Reading a nanobody interface, swap by swap

The starting design is a 119-residue nanobody, modelled lying against a mostly helical face of its target. That target is a ribosomal protein L7Ae/L30e/S12e/Gadd45 domain-containing protein from a Tissierellia bacterium, possibly just one domain of it.

Target sequence: MNSGEVWKTKVLSLLGFAAKSGNLVTGSFAVDRALKEGSIDLLLFSEETSKKTIASFLHQRDLPSAVLTDSATMSKLTGVSNRHVFAVKRGKLAEAMIKEISRR

Starting nanobody: QVQLVESGGGLVQAGGSLRLSCAASGITFRSTAMGWYRQAPGKERELVAGIFASDGDTYYADSVKGRFTISRDNAKNTVYLQMNSLKPEDTAVYYCAALDKDRGGNSYWGQGTQVTVSS

Predicted starting complex, target first:
Amino acid sequence: MNSGEVWKTKVLSLLGFAAKSGNLVTGSFAVDRALKEGSIDLLLFSEETSKKTIASFLHQRDLPSAVLTDSATMSKLTGVSNRHVFAVKRGKLAEAMIKEISRR
Amino acid sequence: QVQLVESGGGLVQAGGSLRLSCAASGITFRSTAMGWYRQAPGKERELVAGIFASDGDTYYADSVKGRFTISRDNAKNTVYLQMNSLKPEDTAVYYCAALDKDRGGNSYWGQGTQVTVSS
């Protein structure tokens, strides 16, 4: 098992699962709104997301976060186009992702 | 061409067991994460269980943990869901899903198999 990439591969799989089960909020505007409602446990960003954008979301809430992969791959996996910012709703999928991210 | 074919659904009394199977073709099965989803009428589709390609680790929704077991047989290109101690709230159409990361993250779905648990 290639330990150096396992955490990211698992998080990407879980992201795909989350997108297909209604556990994912996509896009900066929708994520900003969801953070204000307090139902979000994890923030995920594309590699293209600027440091300023990441900081602006993390200043709203001190949540676990990760930068995963390029926007095209994340967009295709989640079934939405041109998205850089993703939020995972509170629940077991978010817990599983946070656990894998902690192994980074 | 990708095909996912579910089988093993049916009617069962509460407390009973069923085993679902999903035969996959047209994908690189060994490198594909597989999942079981369910959808009851009027409800959102939920992920019930997942199994990773990388190390065979598993994920379960809280509602089924300890009762359901996902497994895969890479030689047969088949994923299974063993469902024990079934409850009426497990009644749903169950869908097999594949996440093919090798082809840009596309996902594929089966036609679904009905599971009905009577009290």
């Amino acid at each position: 098992m290639n330990s150096g990439e396992v955490w990211k591969t698992k998080v990407l799989s879980l992201l795909g699962f989350a997108a297909k089960s209604g556990n994912l909020v996509t896009g900066s505007f929708a994520v900003d709104r969801a953070l204000k409602e307090g139902s979000i446990d994890l923030l995920l960003f594309s590699e293209e997301t600027s440091k300023k954008t990441i900081a602006s979301f993390l200043h709203q809430r001190d949540l676990p976060s990760a930068v995963l992969t390029d926007s095209a791959t994340m967009s295709k996996l989640t079934g939405v186009s041109n998205r850089h910012v993703f939020a995972v709703k509170r629940g077991k999928l978010a817990e599983a992702m946070i656990k894998e991210i902690s192994r980074r | 061409q990708v095909q996912l074919v579910e089988s093993g659904g049916g009617l069962v009394q509460a407390g009973g067991s069923l085993r679902l199977s999903c035969a996959a073709s047209g994908i690189t099965f060994r490198s594909t994460a597989m999942g079981w989803y369910r959808q009851a009428p009027g409800k959102e589709r939920e992920l019930v269980a997942g199994i990773f390609a990388s190390d065979g680790d598993t994920y379960y929704a809280d509602s089924v943990k300890g009762r359901f077991t996902i497994s895969r047989d890479n030689a047969k290109n088949t994923v299974y869901l063993q469902m024990n101690s079934l409850k009426p709230e497990d009644t749903a159409v169950y869908y097999c899903a594949a996440l093919d990361k090798d082809r840009g993250g596309n996902s594929y779905w089966g036609q679904g198999t009905q599971v009905t648990v009577s009290s």

All structures and outcomes here come from computation, with nothing measured at the bench. Numbering runs sequentially along each chain, without an antibody scheme.

The nanobody's framework does much of the touching, with Y37 and L47 against target F17 and W109 against target K20. From CDR2, D55 and D57 form salt bridges with target K10, while CDR3 reaches target S13. Each variant is compared with the parent sequence, meaning the best design up to that point. Swaps are always in the nanobody.

Do G35N and N106A help or harm binding? G35 in CDR1 grazes target F17, and N106 in CDR3 grazes target K76.

Result: Neither, by prediction, so the parent stays. N35 settles against target F17, A106 has no lasting contact, and the pose shifts. Nanobody A33 picks up F17 while Y37 loses it, so gains and losses may cancel.

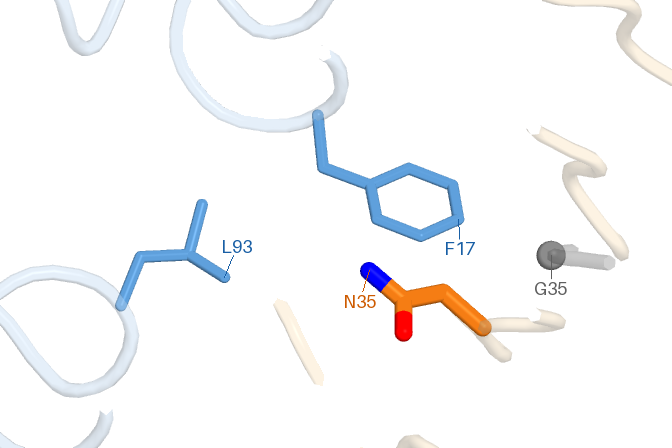
G35N near target F17 and L93, with the old side chain gray, the new one orange and target residues blue. Here and below, any dashes link polar atoms that lie close in one sampled model; a bond that most other predictions lack is treated as absent in the text.

Do F52E and Y59D strengthen the nanobody's hold? Both sit in CDR2, F52 against target K10, S13 and L14, and Y59 against target K92 and L93.

Result: No, predicted binding is far weaker, and no reliable pose emerges. Acids might seem to suit the lysines, but replacing both rings probably strips too much cover from the leucines.

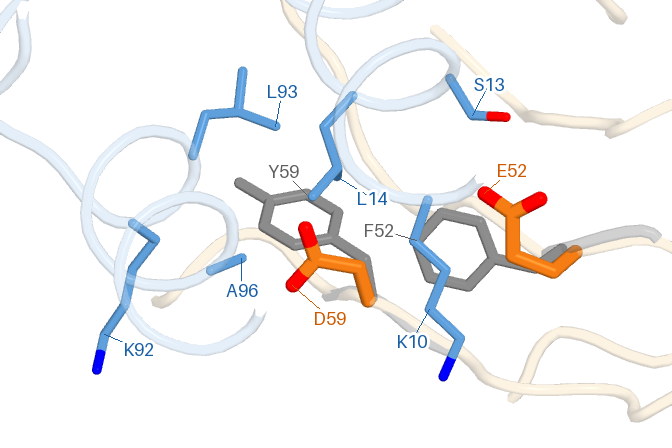
F52E and Y59D laid onto the earlier pose, near target K10, L14, K92 and L93.

Would F52Y with S107W improve on the parent? F52 rests on target K10, S13 and L14, while S107 in CDR3 just brushes target K20.

Result: No, a large predicted setback, with no dependable placement. Tyrosine's added hydroxyl or tryptophan's bulk could be responsible, and this pair alone cannot say which.

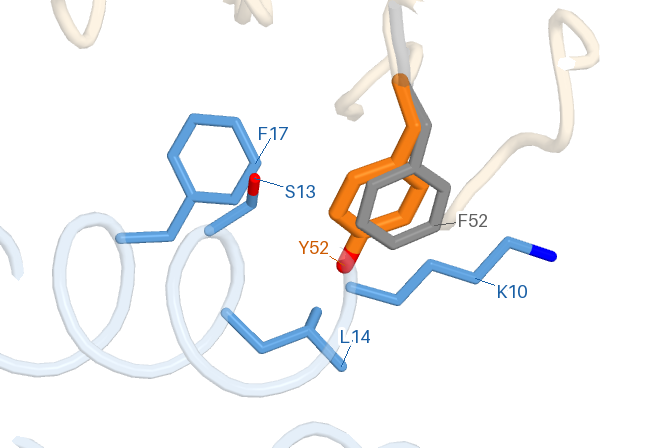
F52Y laid onto the earlier pose, near target K10, S13, L14 and F17.

Do F52M and S107W help or harm? The same residues go: F52 from target K10, S13 and L14, and S107 from the edge of target K20.

Result: They help in the prediction, and this becomes the parent sequence. M52 lies against target K10, S13 and F17. W107 covers target G16, F17 and K20 and hydrogen-bonds to the backbone of L77. Only position 52 differs from the previous variant, so methionine beats tyrosine here, perhaps because it can bend to fit. How the gain over the start divides between the swaps is unknown.

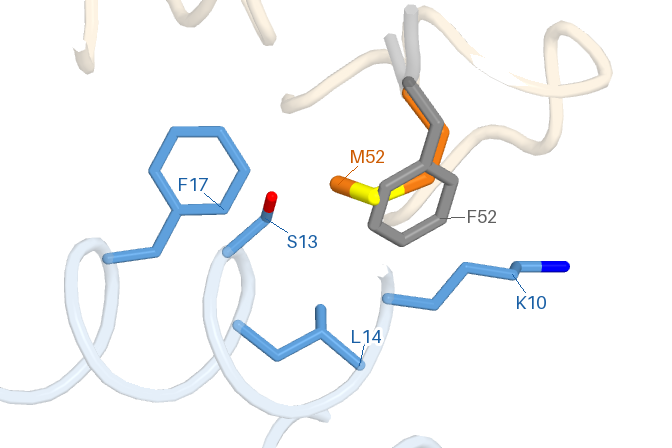
F52M beside target K10, S13, L14 and F17.

Do G50Y and D55W tighten the grip? In CDR2, G50 skims target F17 and D55 makes a salt bridge with target K10.

Result: No, modelled binding drops sharply and the pose is uncertain. The charge pair is removed, and a ring at 50 may crowd F17.

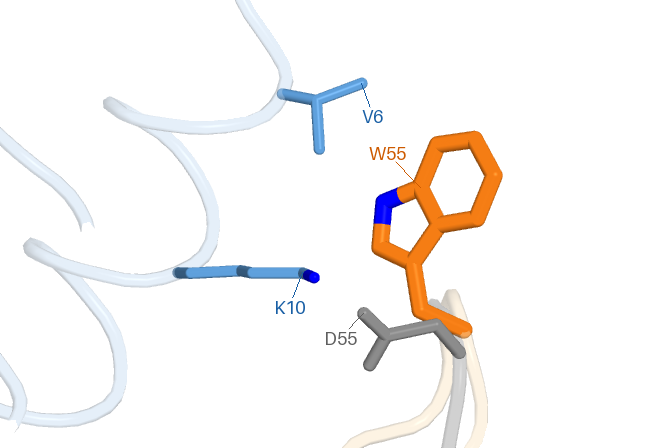
D55W near target V6 and K10.

Would Y59W with G105K be a step forward? In this parent Y59 lies against target L14 and A96, and G105 in CDR3 grazes target K76.

Result: No, a predicted setback. W59 contacts target L93 instead, K105 reaches target L77, and nanobody R45 loses a hydrogen bond to the backbone of target K20. The larger ring may fit less well, or lysine may be unwelcome near K76.

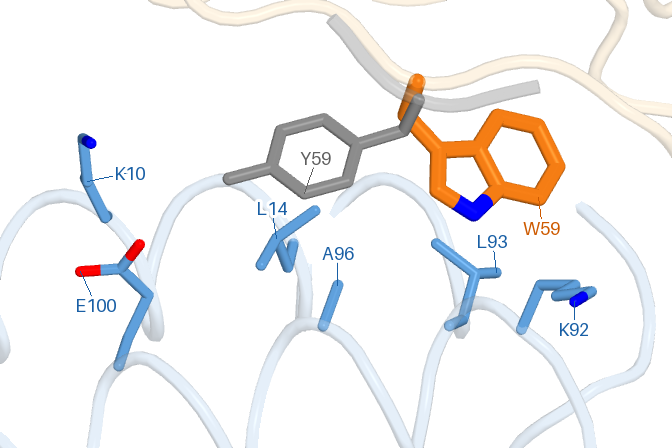
Y59W among target L14, K92, L93 and A96.

Are Y59R and L99N a help or a harm? Y59 covers target L14 and A96, and L99 in CDR3 touches target S13 and L77.

Result: A large predicted harm, leaving no trustworthy pose. Both swaps put polar groups against leucines, a likely poor match.

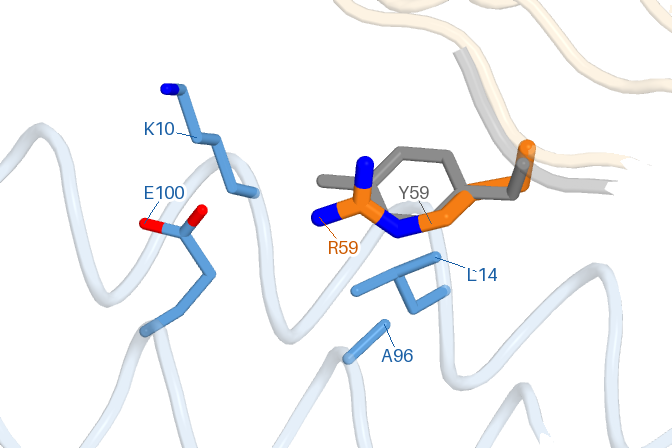
Y59R near target K10, L14, A96 and E100.

Do A33R and G104M strengthen binding? A33 in CDR1 lightly touches target S13 and F17, and G104 in CDR3 lightly touches target K76.

Result: No, computed binding is much weaker. Without a convincing pose the cause is unclear, though arginine may be hard to accommodate beside F17.

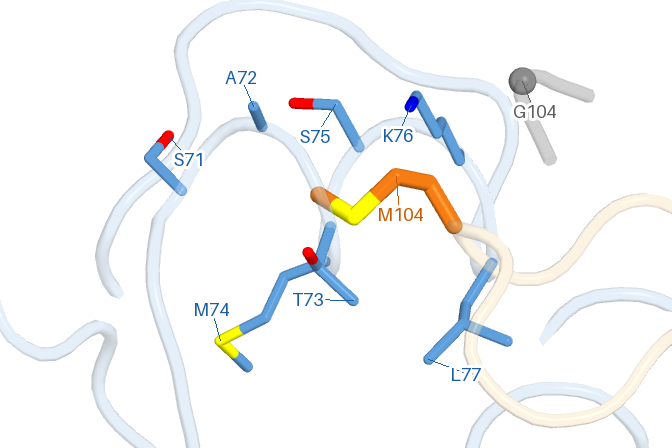
G104M laid onto the earlier pose, near target T73, K76 and L77.

Would A33Q with G104S improve the design? Again A33 starts at the edge of target S13 and F17, and G104 at the edge of target K76.

Result: No, the prediction is a lateral change, and the parent stays. Q33 hydrogen-bonds to target S13 and leans on F17, while S104 meets K76. Nanobody L99 loses S13, however. New hydrogen bonds may do little more than replace those made with water.

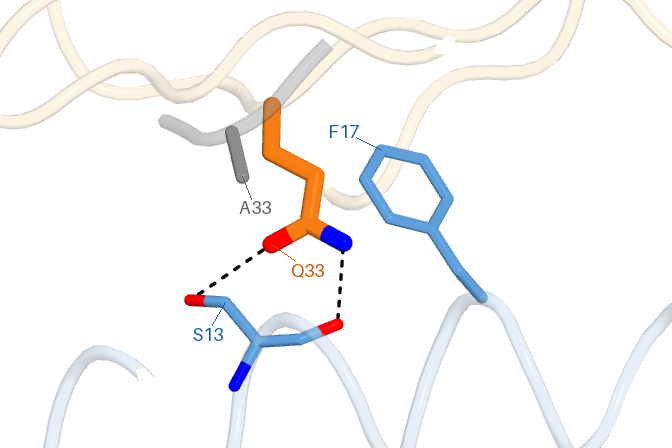
A33Q beside target S13 and F17.

Do D55G and G104R help or hurt? D55 pairs with target K10, and G104 brushes target K76.

Result: They hurt predicted binding. G55 has no persistent contact, R104 only skims target T73 and K76, and nanobody D62 loses its salt bridge to target K92. Charge pairing seems to be given up for little return.

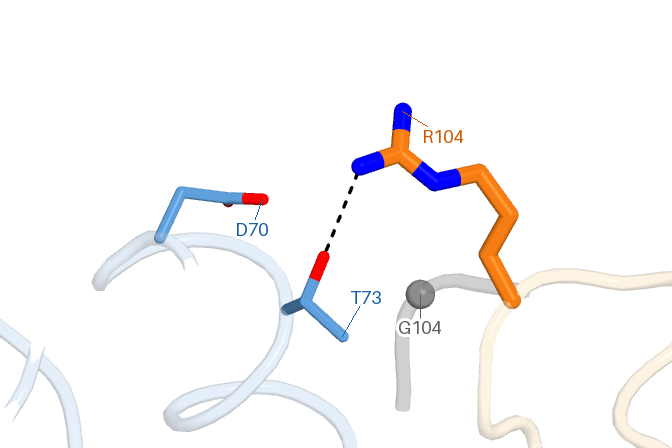
G104R near target D70 and T73, with the old binder laid onto the new pose.

Do G104A and G105W firm up the hold? Both CDR3 glycines make only glancing contact with target K76.

Result: Yes, predicted binding strengthens, and this is the new parent sequence. A104 still only grazes K76, but W105 spreads across target T9, L12, T73 and L77. The gain comes despite loss of the salt bridge from nanobody D62 to target K92. Burying that largely nonpolar patch is the likely reason, though alanine could also help by stiffening the loop.

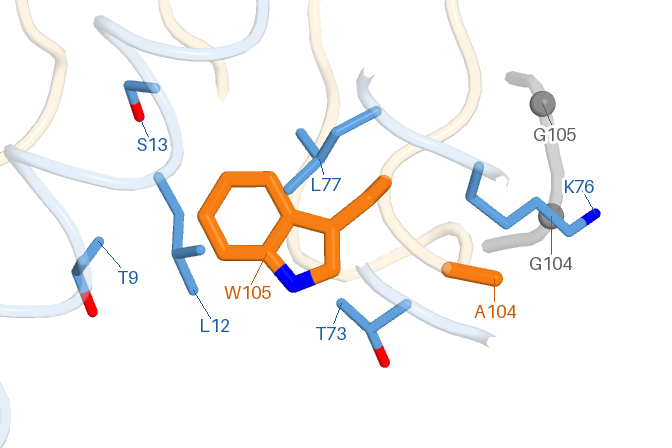
G105W and G104A near target T9, L12, T73 and L77, with the old binder laid onto the new pose.

Would G56D with T58F be an upgrade? Neither CDR2 residue keeps in contact with the target.

Result: No, a modelled setback. The new side chains do not engage it either, yet nanobody Y37 loosens from target F17, and Y59 moves from target L14 to K92 and L93. The effect looks indirect, perhaps through loop shape.

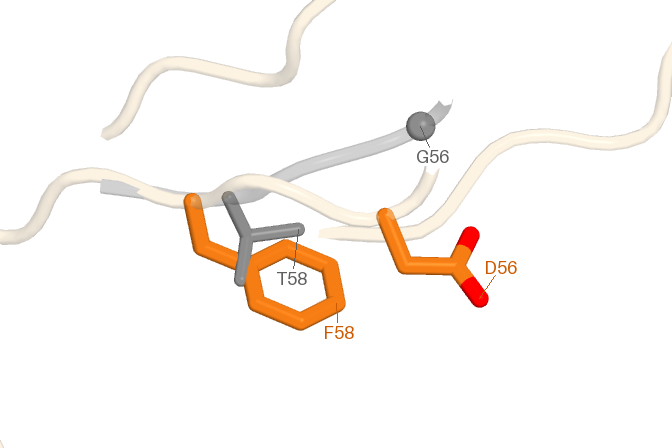
G56D and T58F, with no target residue close enough to draw.

Do S31T and L99V help or harm? S31 in CDR1 has no regular target contact, while L99 rests on target S13 and L77.

Result: Neither, in the model, and the parent is kept. T31 stays clear and the shorter V99 only brushes S13 and L77. Nanobody W107 loses its hydrogen bond while D62 regains its salt bridge, possibly an even trade.

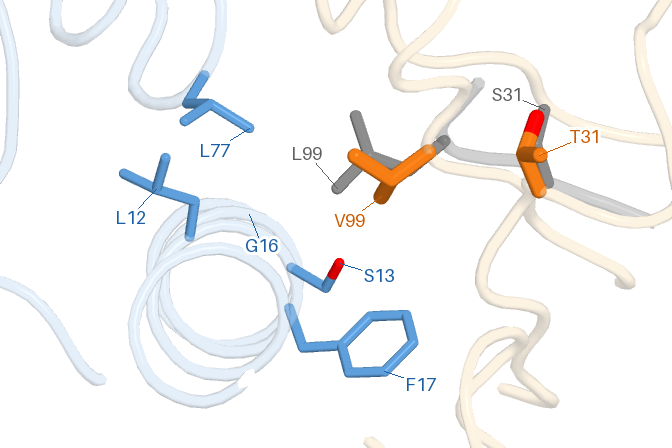
L99V and S31T, with target S13, F17 and L77.

Do A33P and A53R strengthen binding? A33 grazes target S13 and F17, and A53 in CDR2 makes no consistent contact.

Result: No, predicted binding is far weaker. P33 presses on S13 and F17 and R53 finds no partner, while nanobody M52 loses F17 and D55 sits less closely against target K10. Proline may distort the backbone, or arginine may disturb CDR2.

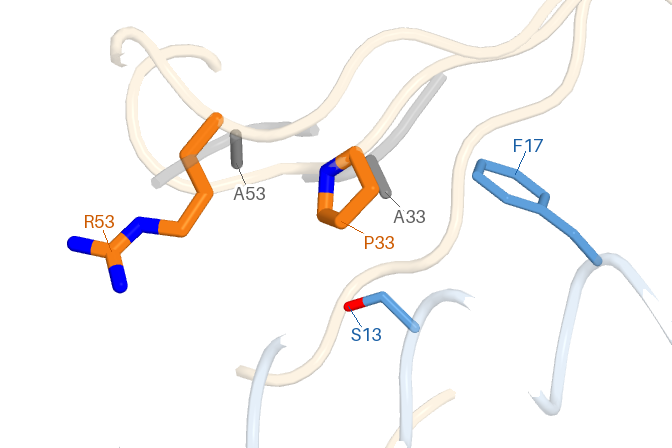
A33P and A53R, with target S13 and F17.

Would A33F with S54R advance the design? A33 skims target S13 and F17, and S54 in CDR2 skims target K10.

Result: No, a large computed setback. F33 lies against S13 and F17, R54 holds nothing, and nanobody D55 again loses packing against K10. Crowding at 33 or positive charge near K10 could each contribute.

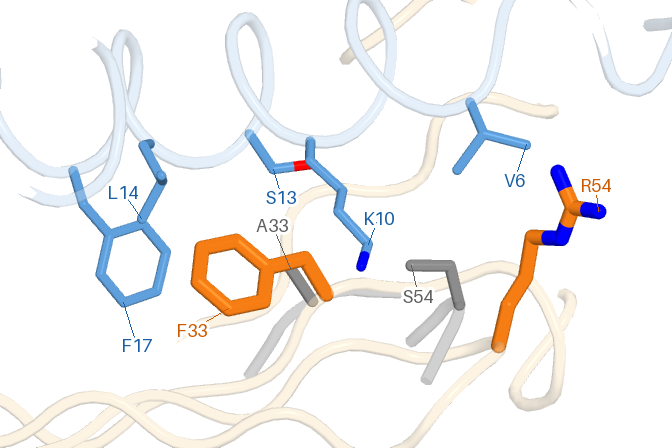
A33F and S54R near target K10, S13 and F17.

Do G50R and D57E help or harm? G50 brushes target F17, and D57 bridges to target K10 while sitting near the like-charged target E100.

Result: They harm predicted binding badly, and no clear pose forms. Glutamate keeps the charge, so the bulk added at 50 is the likelier suspect.

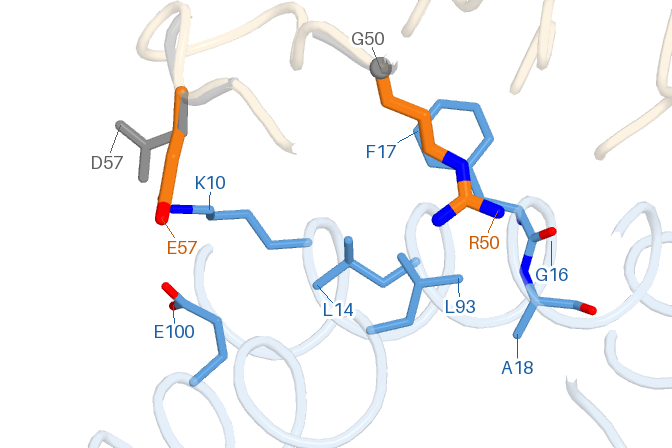
D57E and G50R laid onto the earlier pose, near target K10, F17 and E100.

Do L99I and W105G give a stronger hold? L99 touches target S13 and L77, and W105 covers target T9, L12, T73 and L77.

Result: No, modelled binding falls a long way. I99 contacts target S13, G16 and F17, but G105 only grazes K76 and L77. Since position 99 stays engaged, uncovering the tryptophan's patch is the probable cause.

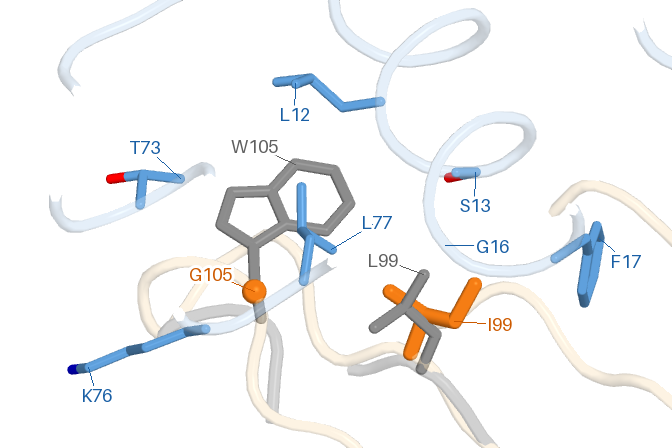
L99I and W105G near target L12, S13, F17, T73 and L77.

Would G35K with G50M improve matters? Both glycines lie at the fringe of target F17.

Result: No, a major predicted setback, without a credible pose. Long side chains may leave F17 no room, and lysine adds a charge that is costly to bury.

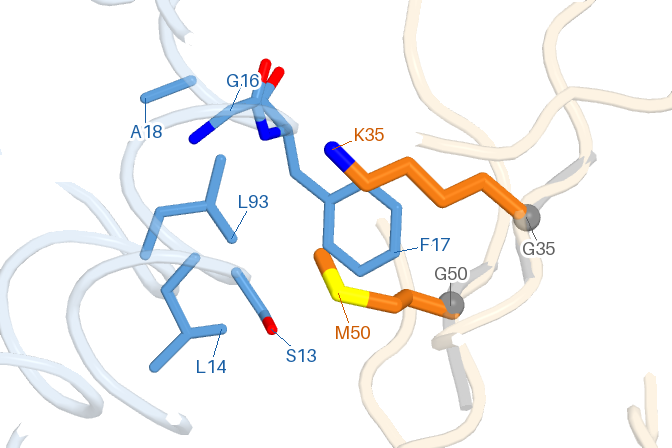
G35K and G50M laid onto the earlier pose, near target L14, F17 and L93.

Do L99Y and W105M help or harm? L99 meets target S13 and L77, and W105 spans target T9, L12, T73 and L77.

Result: They do large predicted harm. Y99 keeps only L77, M105 keeps only T73, and nanobody W107 loses its hydrogen bond. Methionine seems too slender for the patch, and tyrosine may nudge W107.

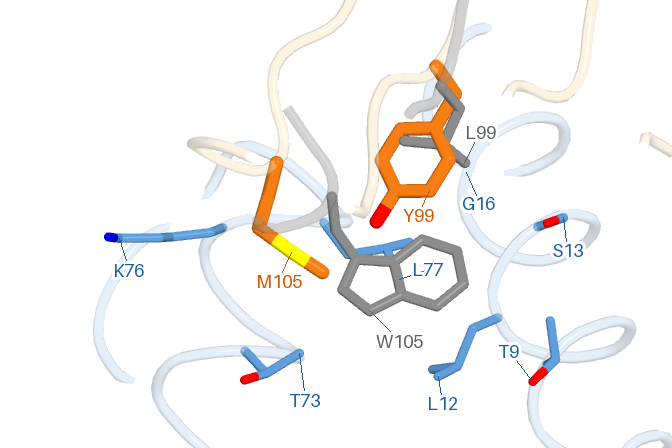
W105M and L99Y near target T9, L12, T73 and L77.

The best design overall carries F52M, G104A, G105W and S107W. It is predicted to bind far better than the start, with moderate confidence in the modelled interface.

Final nanobody: QVQLVESGGGLVQAGGSLRLSCAASGITFRSTAMGWYRQAPGKERELVAGIMASDGDTYYADSVKGRFTISRDNAKNTVYLQMNSLKPEDTAVYYCAALDKDRAWNWYWGQGTQVTVSS

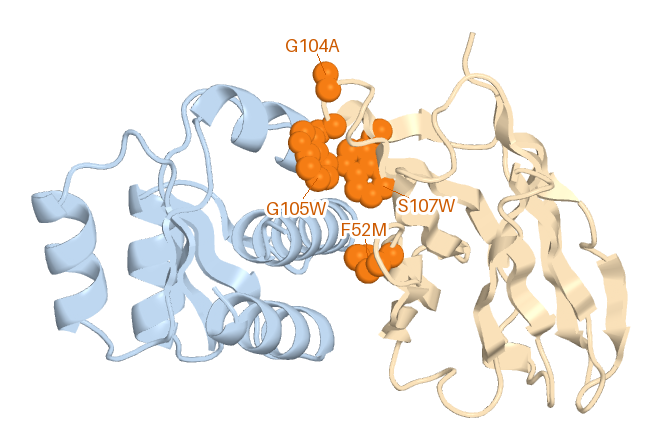
The final complex, with the target pale blue, the nanobody pale orange and changed side chains as orange spheres.

What does this target want? The predictions favor broad aromatic side chains in CDR3, with tryptophan at 105 over target T9, L12, T73 and L77, and at 107 over target G16, F17 and K20. They favor surrounding F17 with nanobody Y37, L47 and a flexible M52, keeping Y59 against target L14 and A96, and offering target K10 the acids at 55 and 57. Position 99 appears to suit an aliphatic residue, either leucine or valine.

The predictions argue against tyrosine at 52 and, less directly because the swaps came in pairs, against bulk at 50, charge at 59 and arginine in CDR2. Extra contact at 33 never brought a predicted gain, and even changing CDR2 residues that stay clear of the target came at a modelled cost.